Side-chain changes in a minibinder against a DUF4258 domain protein

The starting design was a helical minibinder of 67 residues that laid its first two helices against a DUF4258 domain-containing protein from Gammaproteobacteria. All structures and outcomes described here were computed, by modelling each complex and scoring its interface, and none was measured.

The target sequence was: MSATEPAGFSERFQKRVWITSHAALRMLQRSVSQVELLNLIETGELRHKDASHCWIYRSLAGREDNLVCTAVHLDSALIVKTVMINWQLQEVPT

The starting binder was: QSIRELWSEFDDLMDIVMELVRSSGDRRRAMRLYDRFLDAVEGRDRAAMRELRREAEAFLRELRRRQ

Predicted starting complex, target first:
Amino acid sequence: MSATEPAGFSERFQKRVWITSHAALRMLQRSVSQVELLNLIETGELRHKDASHCWIYRSLAGREDNLVCTAVHLDSALIVKTVMINWQLQEVPT
Amino acid sequence: QSIRELWSEFDDLMDIVMELVRSSGDRRRAMRLYDRFLDAVEGRDRAAMRELRREAEAFLRELRRRQ
Repeated sequence: MSATEPAGFSERFQKRVWITSHAALRMLQRSVSQVELLNLIETGELRHKDASHCWIYRSLAGREDNLVCTAVHLDSALIVKTVMINWQLQEVPT
Repeated sequence: QSIRELWSEFDDLMDIVMELVRSSGDRRRAMRLYDRFLDAVEGRDRAAMRELRREAEAFLRELRRRQ
């Protein structure tokens, strides 16, 4: 797997958060800070692909866009695979 | 073409797809397509990654026709 970097600790998941080199590049390209990523992880809506893989998404205060990431749960770690912006995954309220 | 480059290209393509998606069914299709792409990345399967890029291109054309 790609190289990983530390990105903090998640109380929600009780795991250390790591990011792939791909995710780190996307955060730079899309102006997403580690603080914003951790906020997404702690508060975002979860959609599980399976027992170890999930999507996390929400709109964050202070940004004009939605944040989305995909992540995998390992025994001691949550690894963020990528970060996207403006992917509307929530049901649309009127 | 490297895995990193294929992944970056696929992400860019899917950003465009998601701009055009309007239904929950199309959103689920896009998410499943991305999940399959991530599986191919984990397997370092460049052929599958390229095939999925072609699928995403077809999906984009389909969405444009529905406009």

The binder's first helix set Trp7 against target His22 and offered Asp11, Asp12 and Asp15 to target Arg26 and Arg30. Its second helix crossed the target's strands, with Met31, Tyr34 and Leu38 covering a patch around Trp55 and Thr70, and Asp39 and Glu42 pairing with target Lys49 and Lys81. Both helices met Trp87 in a target loop. Each design was made from, and compared with, the best one so far, called the template. Every change was on the binder.

The first design was Trp7Tyr + Arg28Met. Trp7 had packed on target His22 and Lys81 and hydrogen-bonded to the histidine, while Arg28 had lain near the like charge of target Arg47. It scored below the template, with no reliable placement on the target. Any relief of repulsion may have been outweighed by the loss of the broad indole ring.

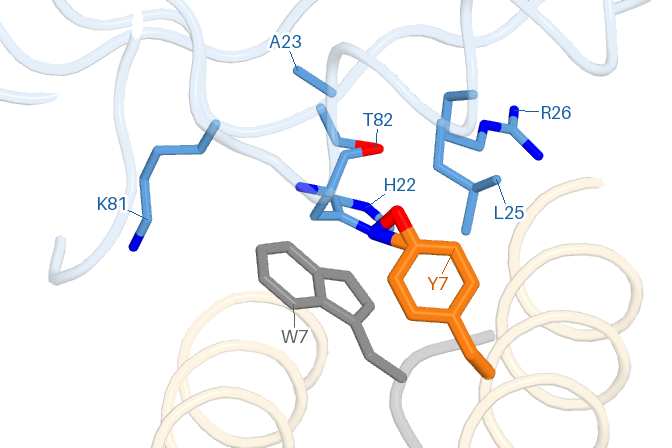
Trp7Tyr near target His22, Arg26 and Lys81, with the old side chain gray, the new one orange and target residues blue. Here and below, any dashes link polar atoms that lie close in one sampled model; the text follows the consensus of the predictions, so the two can differ.

Met18Val + Glu42Trp + Arg44Trp replaced a methionine resting on target Trp87, a glutamate paired with target Lys81 and a loop arginine that grazed target Met1. The score fell below the template's, and the model could not settle on a binding position. Trading a salt bridge for aromatic bulk was one plausible cost among the three changes.

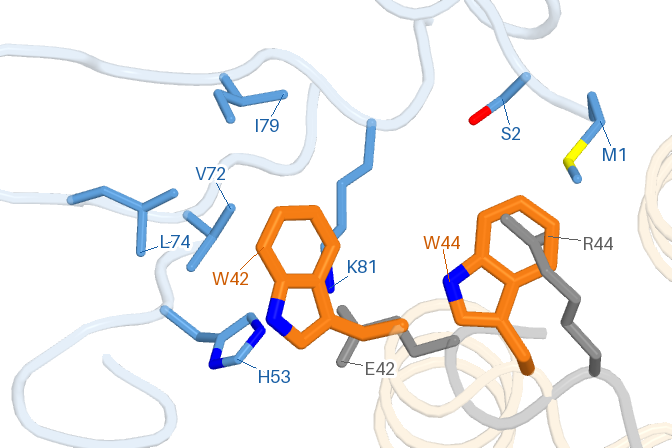
Glu42Trp and Arg44Trp beside target Met1, His53 and Lys81.

In Ser8Asp + Met18Asn + Arg28Tyr, the serine had made a backbone hydrogen bond to target Arg26, the methionine had leaned on Trp87, and the arginine had faced Arg47. This design scored above the template and replaced it. Asn18 still packed on Trp87 and added a hydrogen bond to the backbone of target Asn86. Tyr28 lay against target Gln90 and Val92, whereas Asp8 only brushed His22 and Leu25. A better hold on the loop and the removal of a repulsion probably helped, although the shares could not be separated.

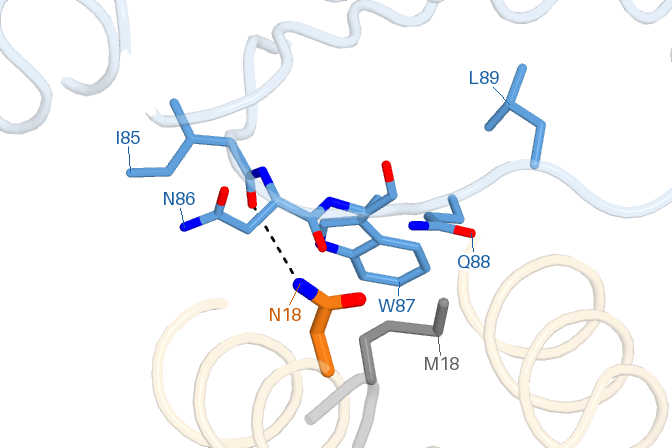
Met18Asn beside target Asn86 and Trp87.

Ala30Met + Leu38His altered two packing residues of the second helix, which had touched target Trp87 and Thr70 respectively. The result was far below the template, and its pose was uncertain. Methionine may have crowded the tryptophan, or the polar imidazole may have suited leucine's place poorly.

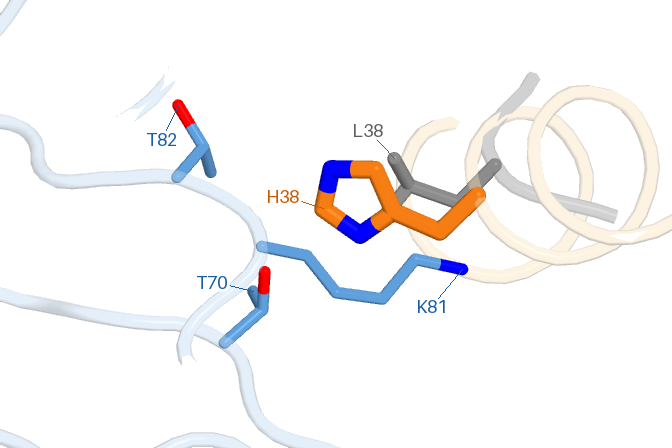
Leu38His near target Thr70, Lys81 and Thr82.

Trp7Leu + Tyr28Arg exchanged the ring that packed on target Met1 and His22, hydrogen-bonding to the latter, and the ring on Gln90 and Val92. The pair scored below the template and gave no dependable complex. Leucine could not offer the indole's hydrogen bond, and arginine presumably brought positive charge back toward target Arg47.

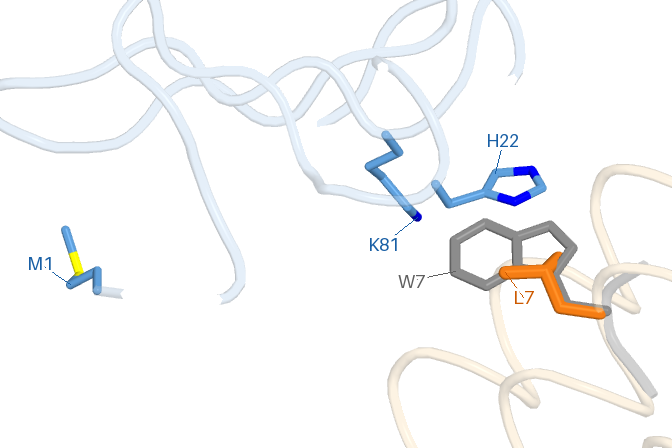
Trp7Leu beside target Met1, His22 and Lys81.

Ser24Pro + Val41Asp involved a serine that lay on target Gln90 and a valine with no consistent partner. With a score above the template, it became the new template. Asp41 formed a salt bridge with target Lys81, while Pro24 hardly reached Gln90. Binder Trp7 lost its hydrogen bond to His22 but packed on Lys81 and Thr82, and Asp8 now bonded to the histidine. The new charge pair was the most visible explanation, though proline may also have steadied the start of the second helix.

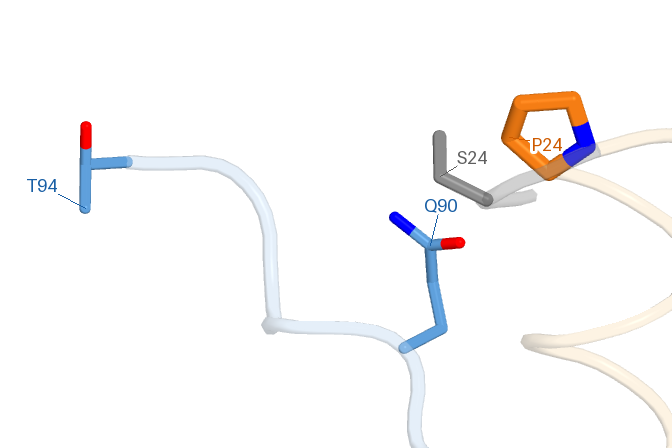
Ser24Pro near target Gln90 and Thr94.

Met14Ala + Asp15Thr changed neighbors on the first helix, one packed on target Trp87 and the other salt-bridged to target Arg26 and Arg30. The design came out above the template, and both changes were kept. Ala14 still touched Trp87, and Thr15 hydrogen-bonded to target Arg30. Binder Asp11 gained a salt bridge to that arginine, and Tyr34 gained a hydrogen bond to target Thr82. The smaller residue at 14 may have let the helix settle, with Asp11 taking over the charge pairing.

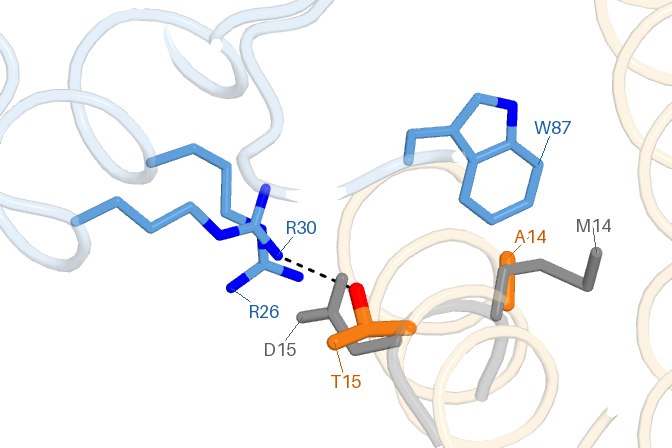
Asp15Thr and Met14Ala beside target Arg26, Arg30 and Trp87.

Ala14Glu + Arg44Ser acted on the alanine against target Trp87 and the arginine at the fringe of target Met1. It scored far below the template, and no convincing pose emerged. Since methionine and alanine had both been accommodated at 14, a charge pressed against the indole was a likelier fault than size.

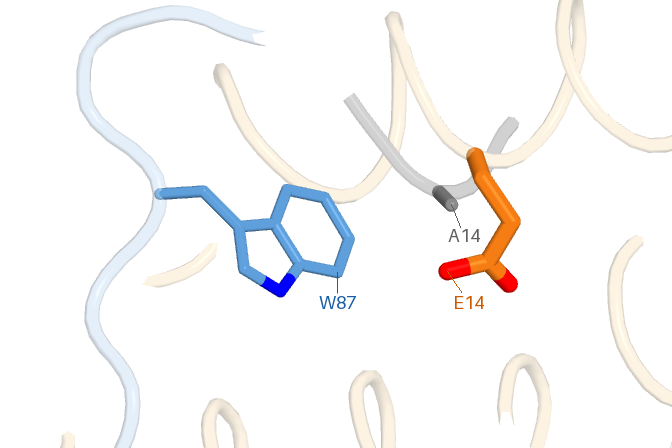
Ala14Glu next to target Trp87.

In Pro24Ser + Asp35Glu, the proline had lightly touched target Gln90 and Pro93. The aspartate had paired with target Arg47, packed on Lys49 and hydrogen-bonded to Trp55. The score dropped far below the template's, leaving the binder without a trustworthy position. Lost rigidity or a longer acid could have been responsible, and this design alone could not distinguish them.

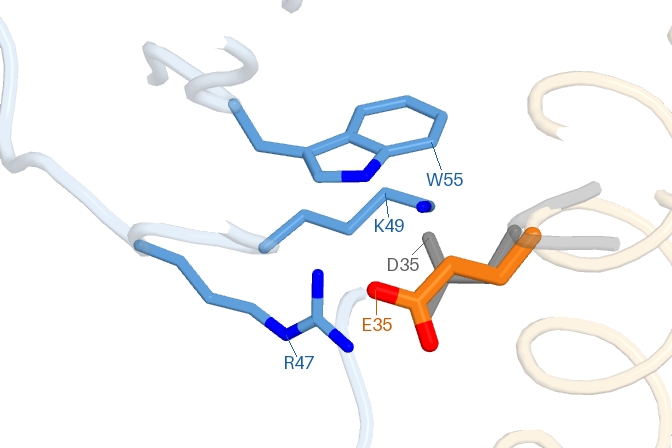
Asp35Glu, laid onto the earlier design's pose, with target Arg47, Lys49 and Trp55.

Leu38Asn + Asp41Ser replaced the leucine nestled among target Lys49, His53, Trp55 and Thr70, and the aspartate paired with Lys81. This design fell far below the template and could not be placed with confidence. It removed a hydrophobic contact and a salt bridge together. Like histidine before it, asparagine may have been too polar for position 38.

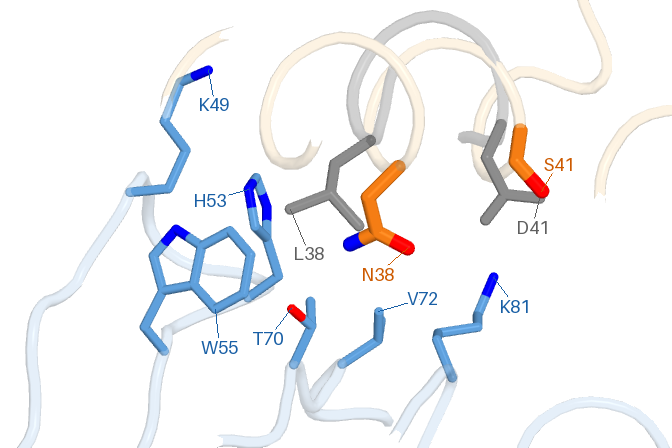
Leu38Asn and Asp41Ser among target Lys49, His53, Trp55, Thr70 and Lys81.

Asp11Val + Asp35Thr exchanged two acids. Asp11 had packed on target His22 and bridged target Arg26 and Arg30, and Asp35 had engaged Arg47, Lys49 and Trp55. The outcome was a score far below the template and an unresolved pose. Both replacements were neutral and branched at the beta carbon, which probably left target arginines unpaired and may have weakened the helices.

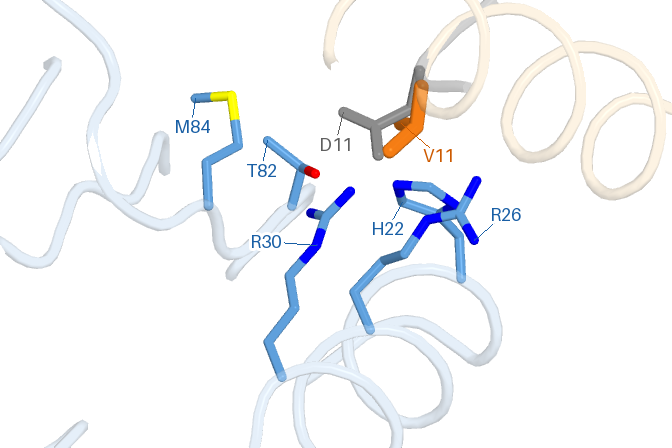
Asp11Val, laid onto the earlier design's pose, with target His22, Arg26 and Arg30.

Met31Phe + Asp35Gln changed the methionine lying on target Arg47, Leu89 and Gln90, along with the aspartate beside Arg47, Lys49 and Trp55. It too scored far below the template, with no credible arrangement of the chains. Glutamine could still form hydrogen bonds, so the missing charge was a suspect, as was the rigid ring at 31.

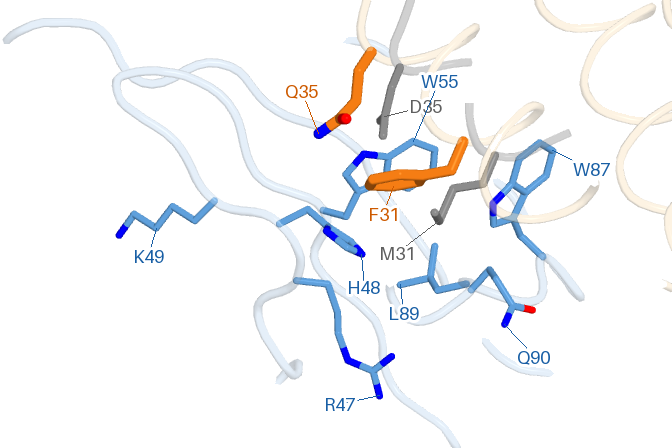
Met31Phe and Asp35Gln near target Arg47, Lys49, Trp55 and Leu89.

Asp35Glu + Gly43Ala lengthened that same aspartate, the partner of target Arg47, Lys49 and Trp55, and added a methyl group to a glycine with no regular target contact. The design scored above the template and took its place. Glu35 packed on Lys49 and Trp55 and kept the hydrogen bond to Trp55, though not the salt bridge to Arg47. Ala43 made no lasting contact, but alanine favors a helix more than glycine does. Glutamate was thus acceptable at 35, suggesting that the earlier drop with it owed more to losing Pro24.

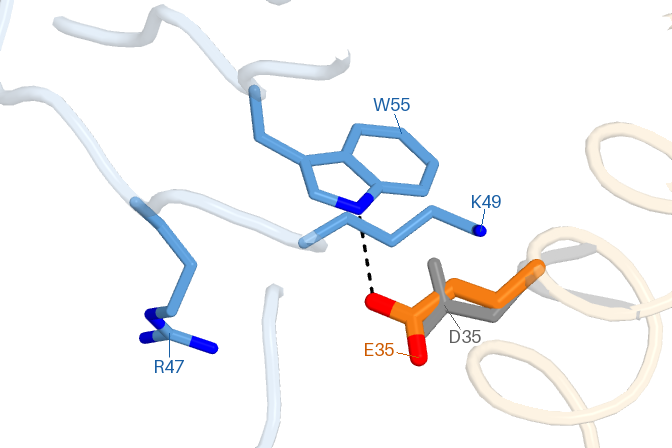
Asp35Glu beside target Arg47, Lys49 and Trp55.

In Ala30Ile + Asp39Tyr, the alanine had only just reached target Trp87, and the aspartate had paired with target Lys49 while lying near the like charge of Asp50. The score was below the template's. Ile30 packed on Trp87, and Tyr39 hydrogen-bonded to Asp50 and lay on target His53. These contacts apparently did not repay the lost salt bridge or the cost of fitting a branched residue at 30.

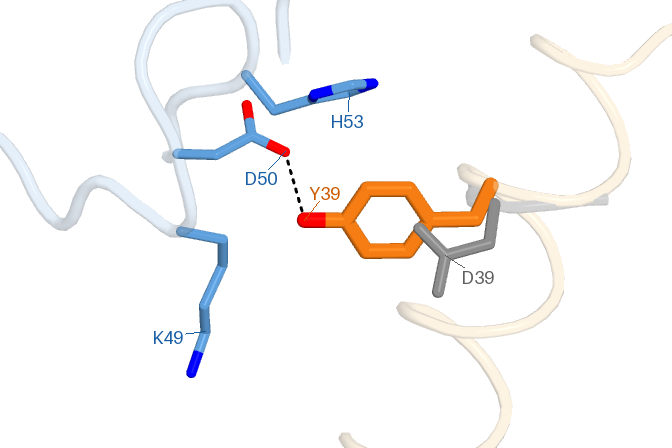
Asp39Tyr near target Lys49, Asp50 and His53.

Arg27Lys + Met31Phe + Arg32Leu changed an arginine resting on target Gln88 and Gln90, a methionine on Leu89 and Gln90, and an arginine without a steady partner. It scored level with the template, which was retained. Phe31 extended its packing to target Arg47 and Trp55, but Lys27 barely met Gln90, Leu32 found no partner, and binder Tyr28 lost target Glu91 and Val92. Gains and losses seemed to cancel. The tolerance of phenylalanine here pointed toward Asp35Gln as the greater problem in their earlier pairing.

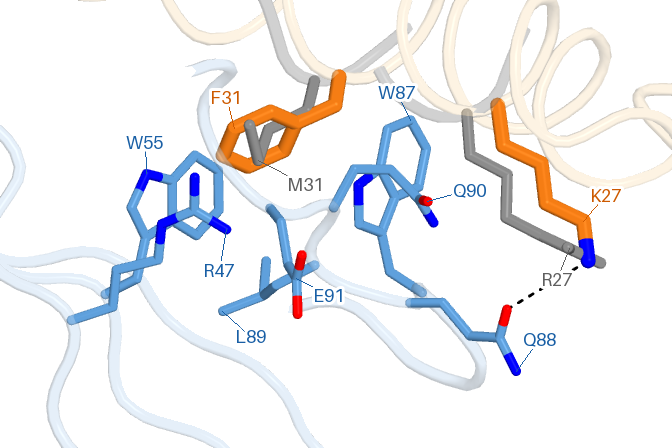
Met31Phe and Arg27Lys near target Arg47, Trp55, Gln88, Leu89 and Gln90.

Asp11Thr + Ala30Ile replaced the acid that lay on target His22 and bridged target Arg26 and Arg30, plus the alanine at the edge of Trp87. This combination landed far below the template. Thr11 kept the His22 contact and hydrogen-bonded to Arg26, but the salt bridges were gone, as was the bond from binder Tyr34 to target Thr82. Ile30 again packed on Trp87. Because it had accompanied a smaller decline before, the lost charge at 11 was the likelier main cause.

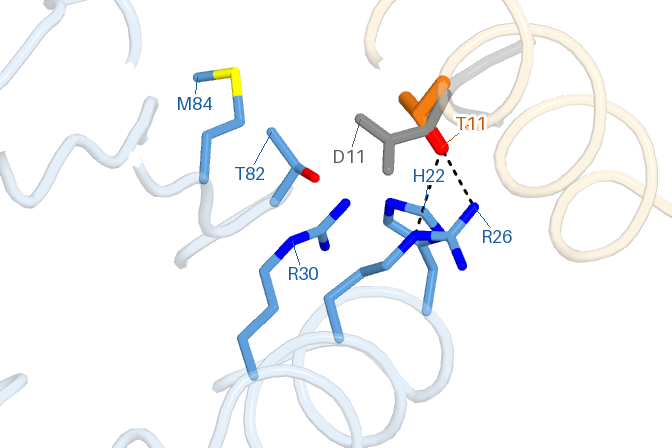
Asp11Thr beside target His22, Arg26 and Arg30.

Arg27His + Asp39Glu concerned the arginine on target Gln88 and Gln90 and the aspartate paired with Lys49. The design scored far below the template. Yet His27 touched both glutamines, and Glu39 preserved the salt bridge. Binder Tyr34 lost its bond to target Thr82, and Leu38 shifted from Lys49 toward Lys81, but the contacts did not explain so large a fall.

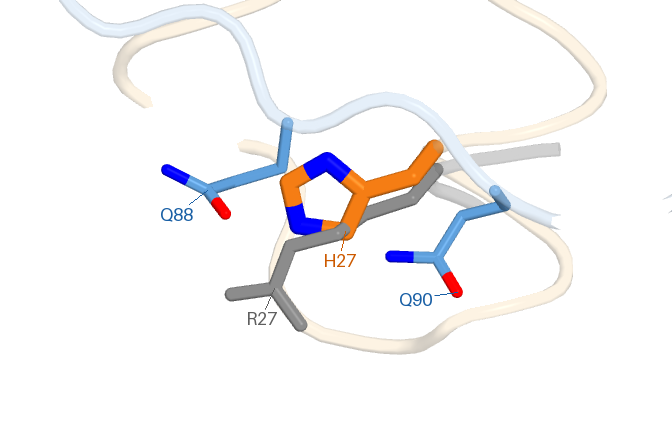
Arg27His beside target Gln88 and Gln90.

Asp12Trp + Glu35Asp replaced an acid paired with target Arg26 and shortened the one lying on Lys49 and Trp55. Its score was far below that of the template. Trp12 found no stable contact, while Asp35 kept the hydrogen bond to Trp55. Binder Asp8 picked up a salt bridge to Arg26 but released His22. As aspartate at 35 had served in earlier templates, the bulky, uncharged residue at 12 was the more probable cause.

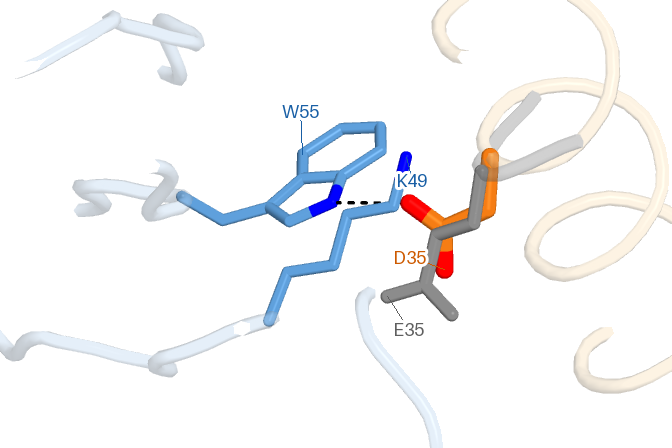
Glu35Asp beside target Lys49 and Trp55.

The best design overall was therefore the one that introduced Asp35Glu + Gly43Ala, on top of Ser8Asp + Met18Asn + Arg28Tyr, Ser24Pro + Val41Asp and Met14Ala + Asp15Thr. It scored far above the starting design, and its interface was predicted with confidence.

Its sequence was: QSIRELWDEFDDLATIVNELVRSPGDRYRAMRLYERFLDADEARDRAAMRELRREAEAFLRELRRRQ

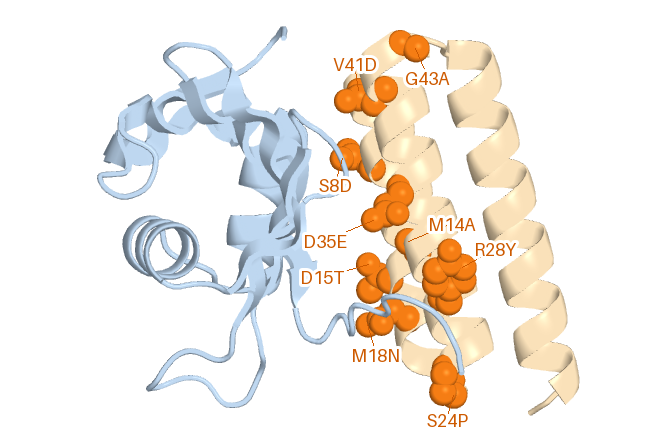
The final complex, with the target pale blue, the binder pale orange and the side chains that differ from the start shown as orange spheres.

The predictions favored a binder that met this target's positive charges with well-placed acids: Asp11 and Asp12 at target Arg26 and Arg30, Asp39 at Lys49 and Asp41 at Lys81. They also favored an acid at 35 to hydrogen-bond with target Trp55, although position 15 did well with a neutral threonine. The preferred packing came from binder Trp7 on His22, Tyr34 and Leu38 on the strands, methionine or phenylalanine at 31, and Arg27 and Tyr28 along the loop around Gln90. Near target Trp87, the models preferred alanine at 14 and 30 and an asparagine at 18 that could reach the loop's backbone. Pro24 and Ala43 may have contributed through the binder's own shape.

Since changes always came in groups, each preference remained an inference. On these predictions, the things to avoid were neutral residues at 11, 12 and 35, polar ones at 38, a charge at 14, added bulk at 30, smaller residues at 7 and a positive charge at 28.